Tuning a minibinder against a MaoC family dehydratase

The target is a MaoC family dehydratase from Sphingomonadaceae.

Target sequence: MRYFEDYQEGRIERFGAYEVKREDVIDFATKFDPQPFHLDDAAAAANPIFGRLAASGWHSCAMVMRMLIDHWTQNGYFSLGGTGVDELRWLKPVYPGDILSIEAEILSKSIPKSRSDIGFVNFRLTVFNQHDDIVMAMKVTNIQQRQPA

Starting binder: SLSDAEELKEYLLRRLFARLAELVERYAEAIAEGASKEAIEEAKDRVEDNIRTIEGVENDEYIFQ

Structure prediction before any mutation:
């Protein structure tokens, strides 16, 4: 089990290999972001920004969350949740067939003044496709349990 | 000190320019090694695409969602 105290500022990890599935792109968009260029090849081809069917940027966030959870589970990290996302930017479209990966950098750590059993870990997440293009970046704050005395 | 938005822009540009240098080297290597026409064109496309991403970051054109 890994605690707040096990996180080291400046530490960088690269992980994940998430294949973007066409069916999932359409499924997500149907439910949550039904813009034509996320649903239909002809509409996407006519879109001057995307040019082909692309995942919703919000779907990309969900795929990142899945990669984070898988990584944390495999490595014995126990997240208690998150407090927010800052500086979210989508740099490039994400397409069916892309393979996504994450680089997570620990930017800072803090302990709330009102309690001593948890800490906050601030990450910068940089998301890459199979060409090592940066497709998305964000900062997230995750809540971690403190090590028992 | 830089604002959070200025820090992000500087970070992304630093990473993208480092990547650009790698991509330019790979393109030059493909030519020097006599790679296939398709491989040389792909390497060139990677360079050009990276430059477009840099331009987008420089201009605050975050429009893919």
């Amino acid at each position: 089990m890994r605690y707040f105290e096990d996180y080291q500022e400046g530490r960088i990890e690269r992980f994940g290999a998430y294949e973007v599935k066409r069916e999932d792109v359409i499924d997500f968009a149907t439910k949550f972001d039904p813009q034509p260029f996320h649903l239909d090849d002809a509409a996407a081809a006519a879109n001057p920004i995307f040019g082909r069917l692309a995942a919703s940027g919000w779907h990309s966030c969900a795929m990142v969350m899945r990669m984070l959870i898988d990584h944390w589970t495999q490595n014995g990290y126990f997240s208690l949740g998150g407090t927010g996302v800052d500086e979210l930017r989508w740099l490039k479209p994400v397409y069916p067939g892309d393979i996504l990966s994450i680089e997570a950098e620990i930017l800072s750590k803090s302990i709330p003044k009102s309690r001593s059993d948890i800490g906050f870990v601030n990450f910068r997440l940089t998301v890459f496709n199979q060409h090592d293009d940066i497709v998305m970046a964000m900062k997230v704050t995750n809540i971690q349990q403190r090590q028992p005395a | 000190s830089l604002s959070d938005a200025e820090e992000l822009k500087e970070y992304l540009l630093r990473r993208l320019f480092a990547r650009l240098a790698e991509l330019v080297e790979r393109y030059a290597e493909a030519i020097a090694e006599g790679a296939s026409k398709e491989a040389i064109e792909e390497a060139k496309d990677r360079v050009e695409d990276n430059i477009r991403t840099i331009e987008g970051v420089e201009n605050d054109e975050y429009i893919f969602q």

Nothing here was measured: all structures and binding effects are computational predictions.

The first variant, L12A with R19K, comes out behind the starting design in the prediction. Both mutations lie in the binder's first helix. Ala12 still meets the target's Leu91 but loses Ile134, and Lys19 lacks the hydrogen bond that Arg19 makes to the backbone of target His131. Either loss could matter.

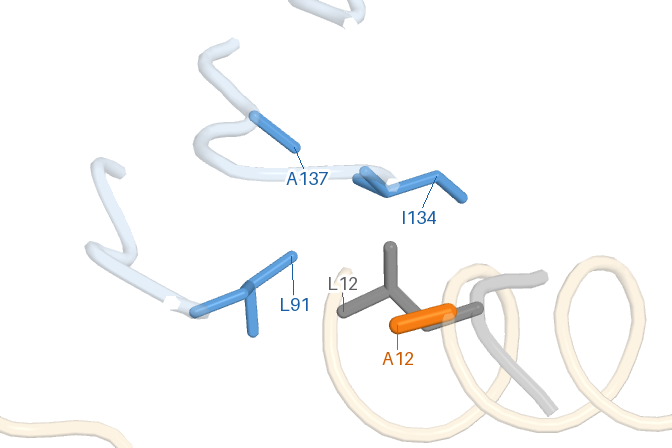
L12A near target Leu91, Ile134 and Ala137, with the old side chain in gray, the new one in orange and target residues in blue. In every panel, a dashed line is a polar contact in that particular model; the text follows the consensus of the predictions, so the two can differ.

Combining Y11A, L12W, Y62R and F64L sharply decreases predicted affinity. In the starting design, Tyr11 lies against the target's Arg124 and hydrogen-bonds to its Thr126, while Tyr62 and Phe64, in the binder's tail loop, cover a patch around target Leu91. Removing these rings may cost too much packing, but the variant cannot be placed reliably on the target, so its contacts offer no explanation.

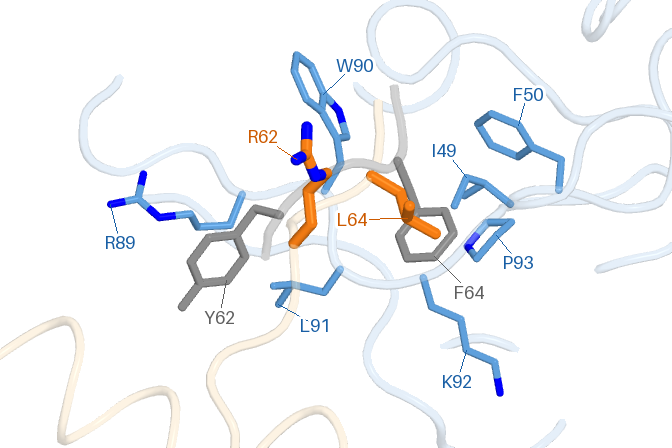
F64L and Y62R with target Ile49, Phe50 and Arg89 through Pro93.

L8M with L16N outperforms the starting design in silico and becomes the incumbent, the design on which further mutations are made. Leu8 touches the target's Glu87 and Arg89; the longer, flexible Met8 keeps Glu87 and reaches Arg124, Ala137 and Met138 instead of Arg89. Position 16 only grazes the target either way, so methionine is the likelier contributor, although the binder's tail also rearranges.

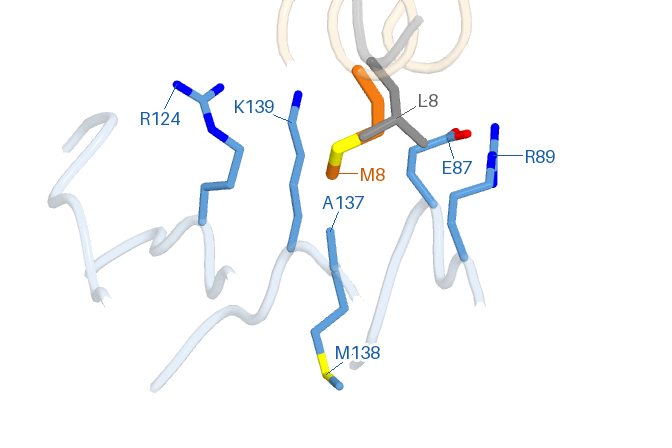
L8M among target Glu87, Arg89, Arg124, Ala137, Met138 and Lys139.

Predicted affinity increases with I63P and F64Y, and both tail mutations are kept. Pro63 gives up a backbone hydrogen bond to the target's Trp90 and retains only its contact with target Ile49. Meanwhile, position 64 goes from touching just Trp90 to spanning the target's Ile49, Phe50 and Trp90 through Pro93. Proline may hold the tail in a shape that seats the tyrosine ring on this largely nonpolar patch.

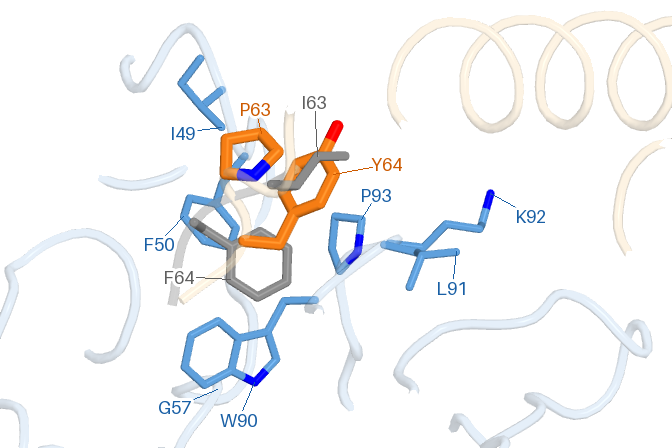
F64Y and I63P beside target Ile49, Phe50 and Trp90 through Pro93.

L12I plus R19A is predicted to diminish binding. Ile12 touches the same target residues as Leu12: Arg89, Leu91 and Ala137. Ala19, however, loses the hydrogen bond to the target's His131 backbone, as lysine did, which suggests that this bond is useful. Thr53 and Val57, in the binder's second helix, also slip off target Leu91.

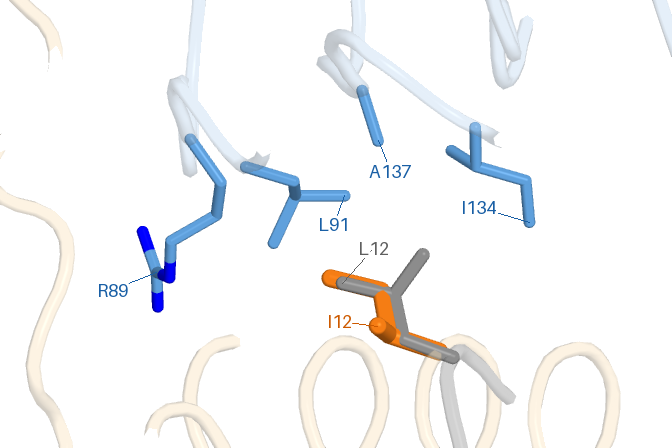
L12I with target Arg89, Leu91, Ile134 and Ala137.

A5S and Q65M leave predicted affinity essentially unchanged, so the incumbent stays. Ser5 adds a hydrogen bond to the target's Arg89 with no evident benefit. At the binder's tip, Met65 rests against target Trp58 and Trp90 just as glutamine does, and its hydrogen bond to target His38 survives because it comes from the backbone.

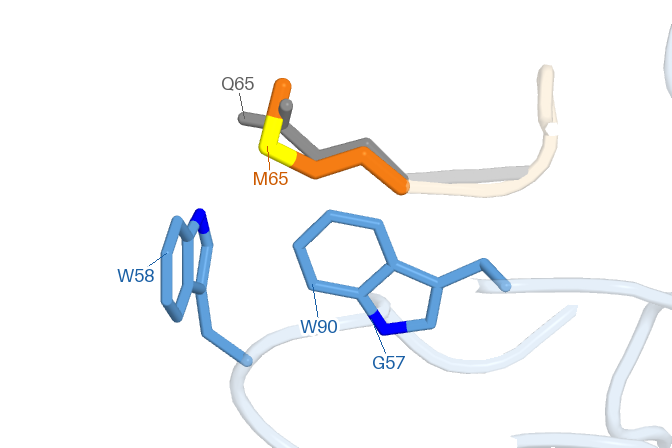
Q65M next to target Gly57, Trp58 and Trp90.

The variant carrying D4A and R19H comes out ahead in the prediction and takes over as incumbent. Ala4 sacrifices a salt bridge to the target's Lys139 but removes a negative charge beside its Glu87. His19 keeps the bond to the target's His131 backbone and adds hydrogen bonds to the Asp132 backbone and to Asp133. Its compact polar ring seems well suited to this loop, though either mutation could be responsible.

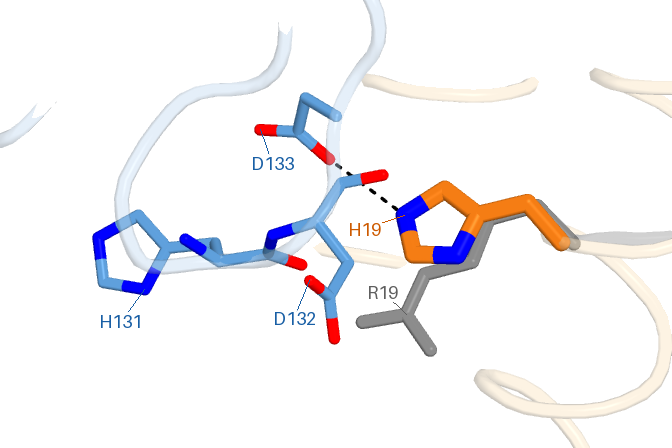
R19H at the target loop of His131, Asp132 and Asp133.

With M8I and Q65I, predicted affinity decreases steeply. Met8 touches the target's Glu87, Arg124 and Ala137 through Lys139, whereas the shorter, branched Ile8 reaches only Glu87. The binder's Leu12 also loses target Ala137. Ile65 preserves glutamine's contacts, which points to position 8 as the main problem.

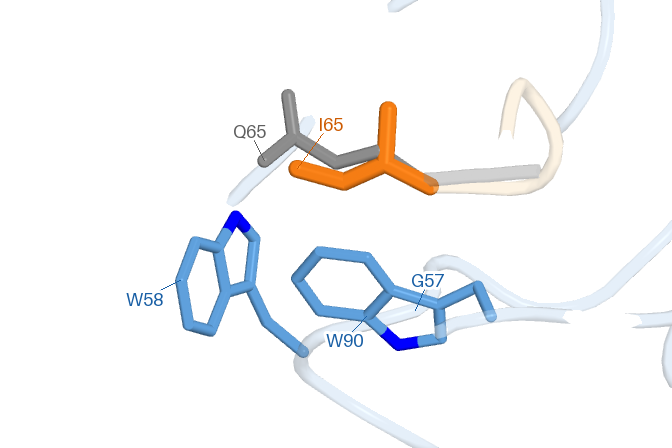
Q65I beside target Gly57, Trp58 and Trp90.

M8L paired with D49S underperforms the incumbent in silico. Leucine, like isoleucine, holds on to the target's Glu87 alone, strengthening the case for methionine's reach. In the binder's second helix, Ser49 trades a salt bridge with target Lys92 for a hydrogen bond, while removing a like-charge pairing with target Asp133. Its own effect cannot be separated out.

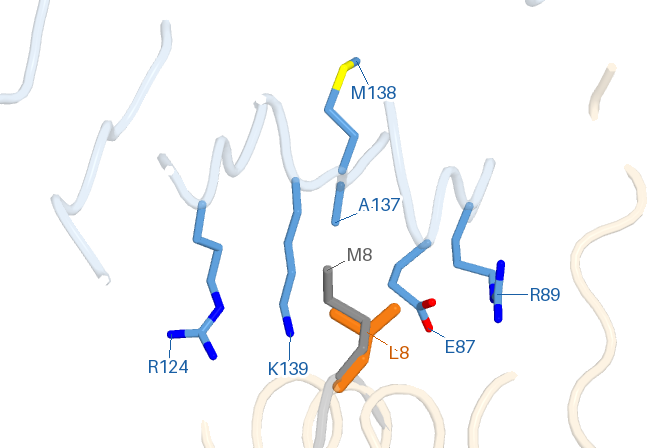
M8L among target Glu87, Arg89, Arg124, Ala137, Met138 and Lys139.

Together, E22K, V24T, E55R and E61F are predicted to boost binding, and all four are carried forward. None of the old residues touches the target consistently, and among the new ones only Phe61 brushes it, at Ile49. Contacts do not explain this gain. Replacing three glutamates makes the binder considerably less negative, which might play a part.

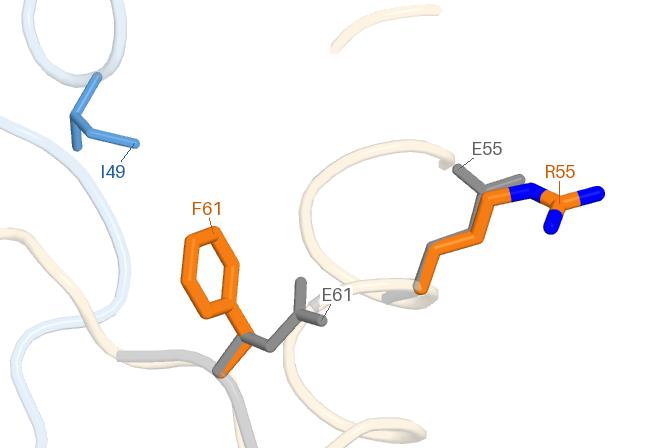
E61F and E55R, shown with target Ile49.

Y11E with Y62W comes out far behind in the prediction. Glu11 stays against the target's Arg124 but loses the hydrogen bond to Thr126 and puts a negative charge near target Glu105. The bulkier Trp62 keeps the target's Arg89 and Leu91 but misses Trp90. Lost contacts and charge repulsion plausibly both contribute.

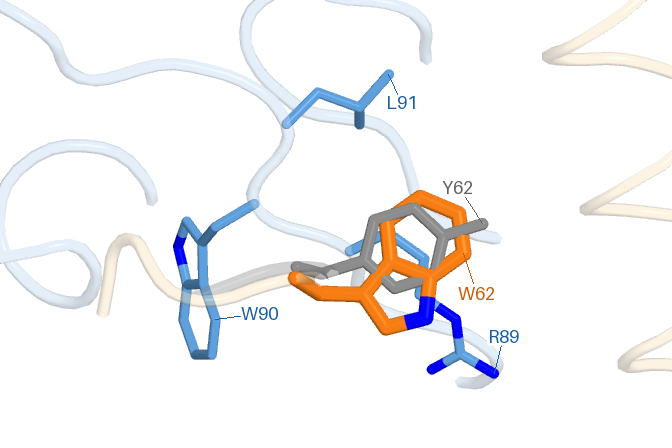
Y62W against target Arg89, Trp90 and Leu91.

A4E and Q65R perform about level with the incumbent in silico and are not adopted. Glu4 restores a salt bridge to the target's Lys139, to no apparent advantage. Arg65 repeats glutamine's contacts with target His38, Trp58 and Trp90, so this position appears to accept long side chains of quite different chemistry.

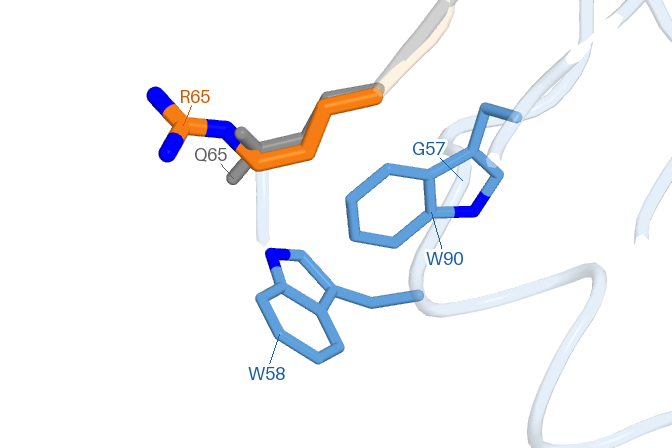
Q65R near target Gly57, Trp58 and Trp90.

Predicted affinity decreases for R46Y with Y64M. In the binder's second helix, Tyr46 both touches and hydrogen-bonds to the target's His131, as arginine does. Met64 covers most of tyrosine's patch but loses target Leu91, and the neighboring Gln65 loses target Trp58. A flexible chain may be an incomplete substitute for a flat ring here.

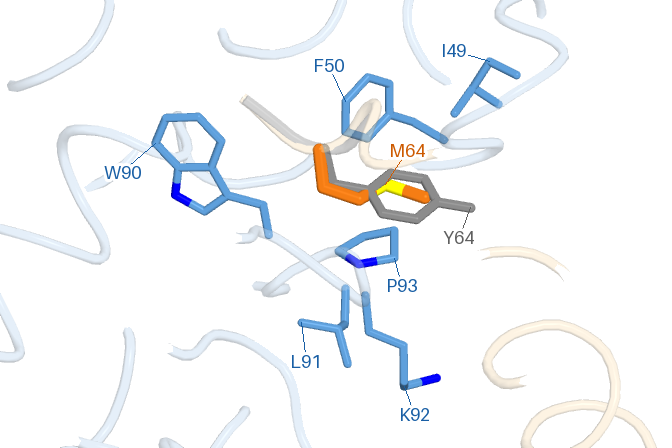
Y64M with target Ile49, Phe50 and Trp90 through Pro93.

The combination of N16Y, R46Q, Y62N and Y64I is predicted to diminish binding greatly. Tyr16 gains packing against the target's Leu91 and Ile134, plus a hydrogen bond to the Ile134 backbone. But Gln46 only skims target His131, Asn62 scarcely reaches target Arg89 through Leu91, and Ile64 loses target Ile49 and Leu91. The weakened tail probably outweighs anything gained on the first helix.

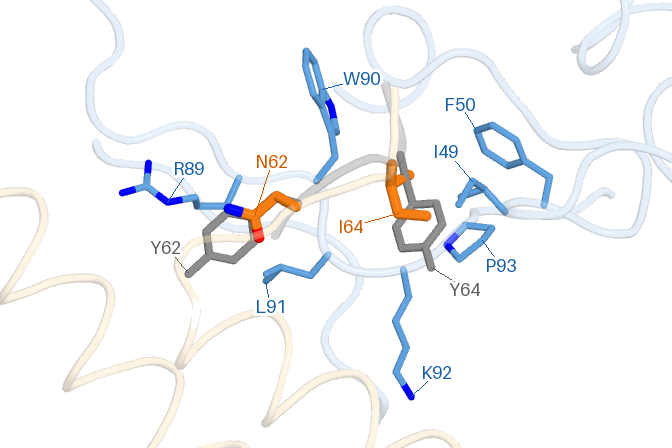
Y64I and Y62N near target Ile49, Phe50 and Arg89 through Pro93.

Y11V and Y62E together underperform in silico. Val11 still touches the target's Arg124 but cannot hydrogen-bond to Thr126. Glu62 forms a salt bridge with target Arg89 while abandoning Trp90 and Leu91, and the binder's Gln65 loses its bond to target His38. The new charge pairing does not appear to repay the loss of the two tyrosines.

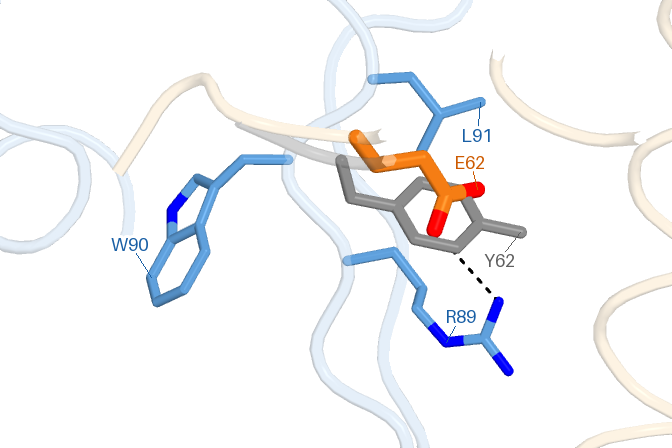
Y62E beside target Arg89, Trp90 and Leu91.

A large decrease in predicted affinity follows L12Y with Y62R. Tyr12 keeps the target's Leu91 but exchanges Arg89 and Ala137 for Ile134, and the binder's Met8 loses much of its packing, perhaps because the larger ring displaces the helix. Arg62 makes no lasting contact, possibly repelled by the target's Arg89.

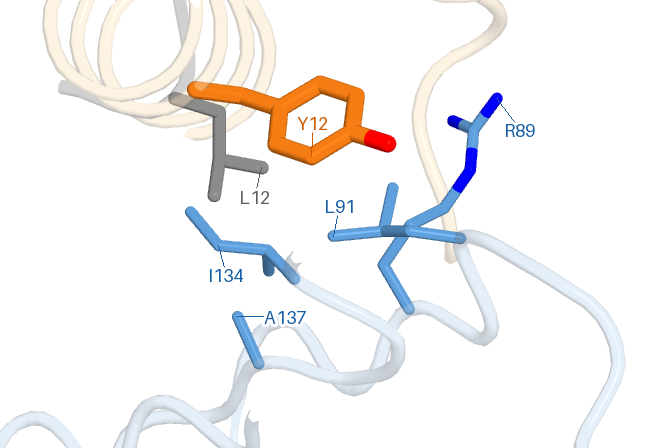
L12Y among target Arg89, Leu91, Ile134 and Ala137.

The variant with A5M, R15Y, P63Q and Y64E lands well behind the incumbent in the prediction. Position 5 remains peripheral. Tyr15 swaps a salt bridge to the target's Glu103 for contacts with Phe128, Asp132 and Ile134, and Gln63 regains the backbone bond to target Trp90. Glu64, though, is left grazing only target Phe50. A carboxylate is a poor match for that nonpolar patch and is a likely cause of the drop.

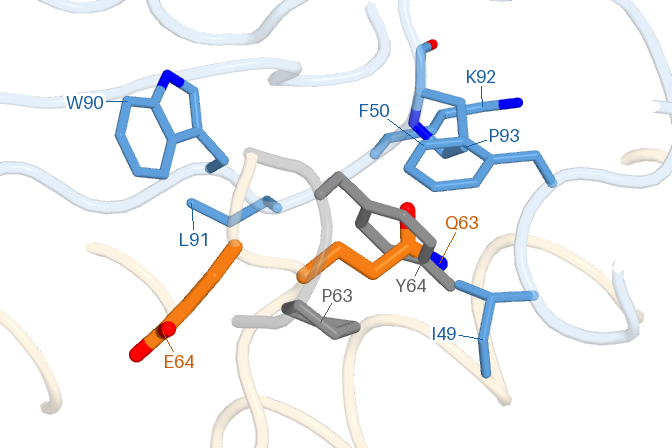
Y64E and P63Q with target Ile49, Phe50 and Trp90 through Pro93.

A4I with R46E is predicted to diminish binding. Ile4 loses alanine's contact with the target's Glu87, and the binder's Glu7 loses its salt bridge to target Lys139. Glu46 no longer packs or hydrogen-bonds with target His131, and an acid may be unwelcome near a loop that also carries Asp132 and Asp133.

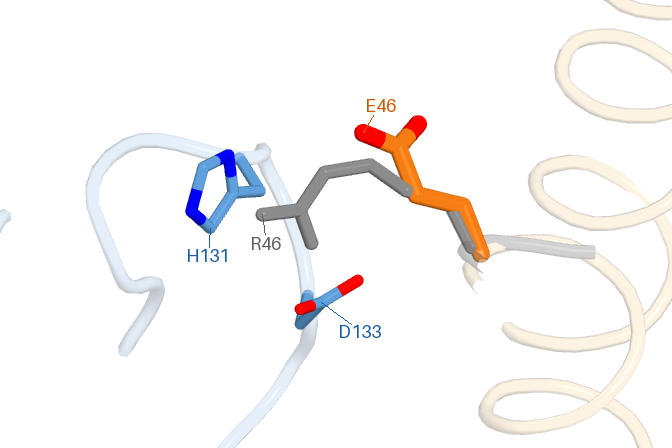
R46E near target His131 and Asp133.

E7V and R46M make no appreciable difference to predicted affinity, and the incumbent stands. Val7 gives up the salt bridge to the target's Lys139, while Met46 stays against target His131 without a hydrogen bond. Unless the two changes offset each other, neither polar interaction seems essential.

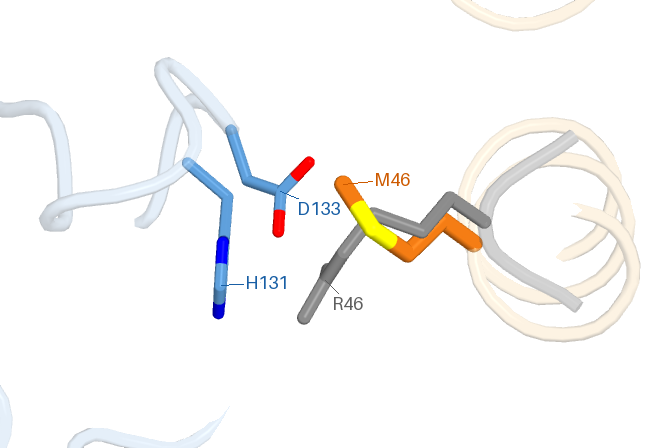
R46M near target His131 and Asp133.

The best design overall carries D4A, L8M, L16N, R19H, E22K, V24T, E55R, E61F, I63P and F64Y. It comes out far ahead of the start in the prediction, and its interface is modelled with confidence.

Final binder: SLSAAEEMKEYLLRRNFAHLAKLTERYAEAIAEGASKEAIEEAKDRVEDNIRTIRGVENDFYPYQ

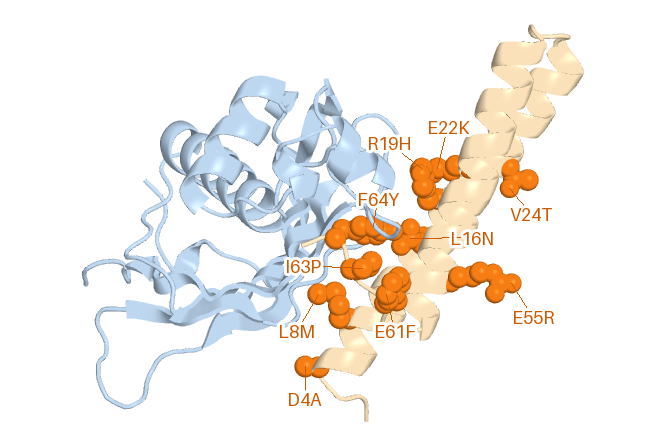
The final complex, with the target in pale blue, the binder in pale orange and side chains that differ from the start as orange spheres.

Because mutations always came in groups, the lessons for individual positions are inferences. On the binder's first helix, the predictions favor methionine at 8 to reach the target's strand around Ala137 and Met138, tyrosine at 11 for target Arg124 and Thr126, and leucine at 12 against target Leu91. They also favor a hydrogen-bonding residue at 19, with histidine the best tried, for the target's His131 to Asp133 loop. In the tail, they favor tyrosines at 62 and 64, with proline between them, covering the target's Ile49, Phe50 and Arg89 through Pro93.

There is more freedom at binder positions 4, 5, 7 and 65, and position 46 tolerates arginine or methionine against target His131. The predictions argue against shorter, branched residues at 8, bulky rings at 12, acids at 11 and 46, and charged replacements for either tail tyrosine. Across these variants, broad packing appears to count for more than an extra salt bridge.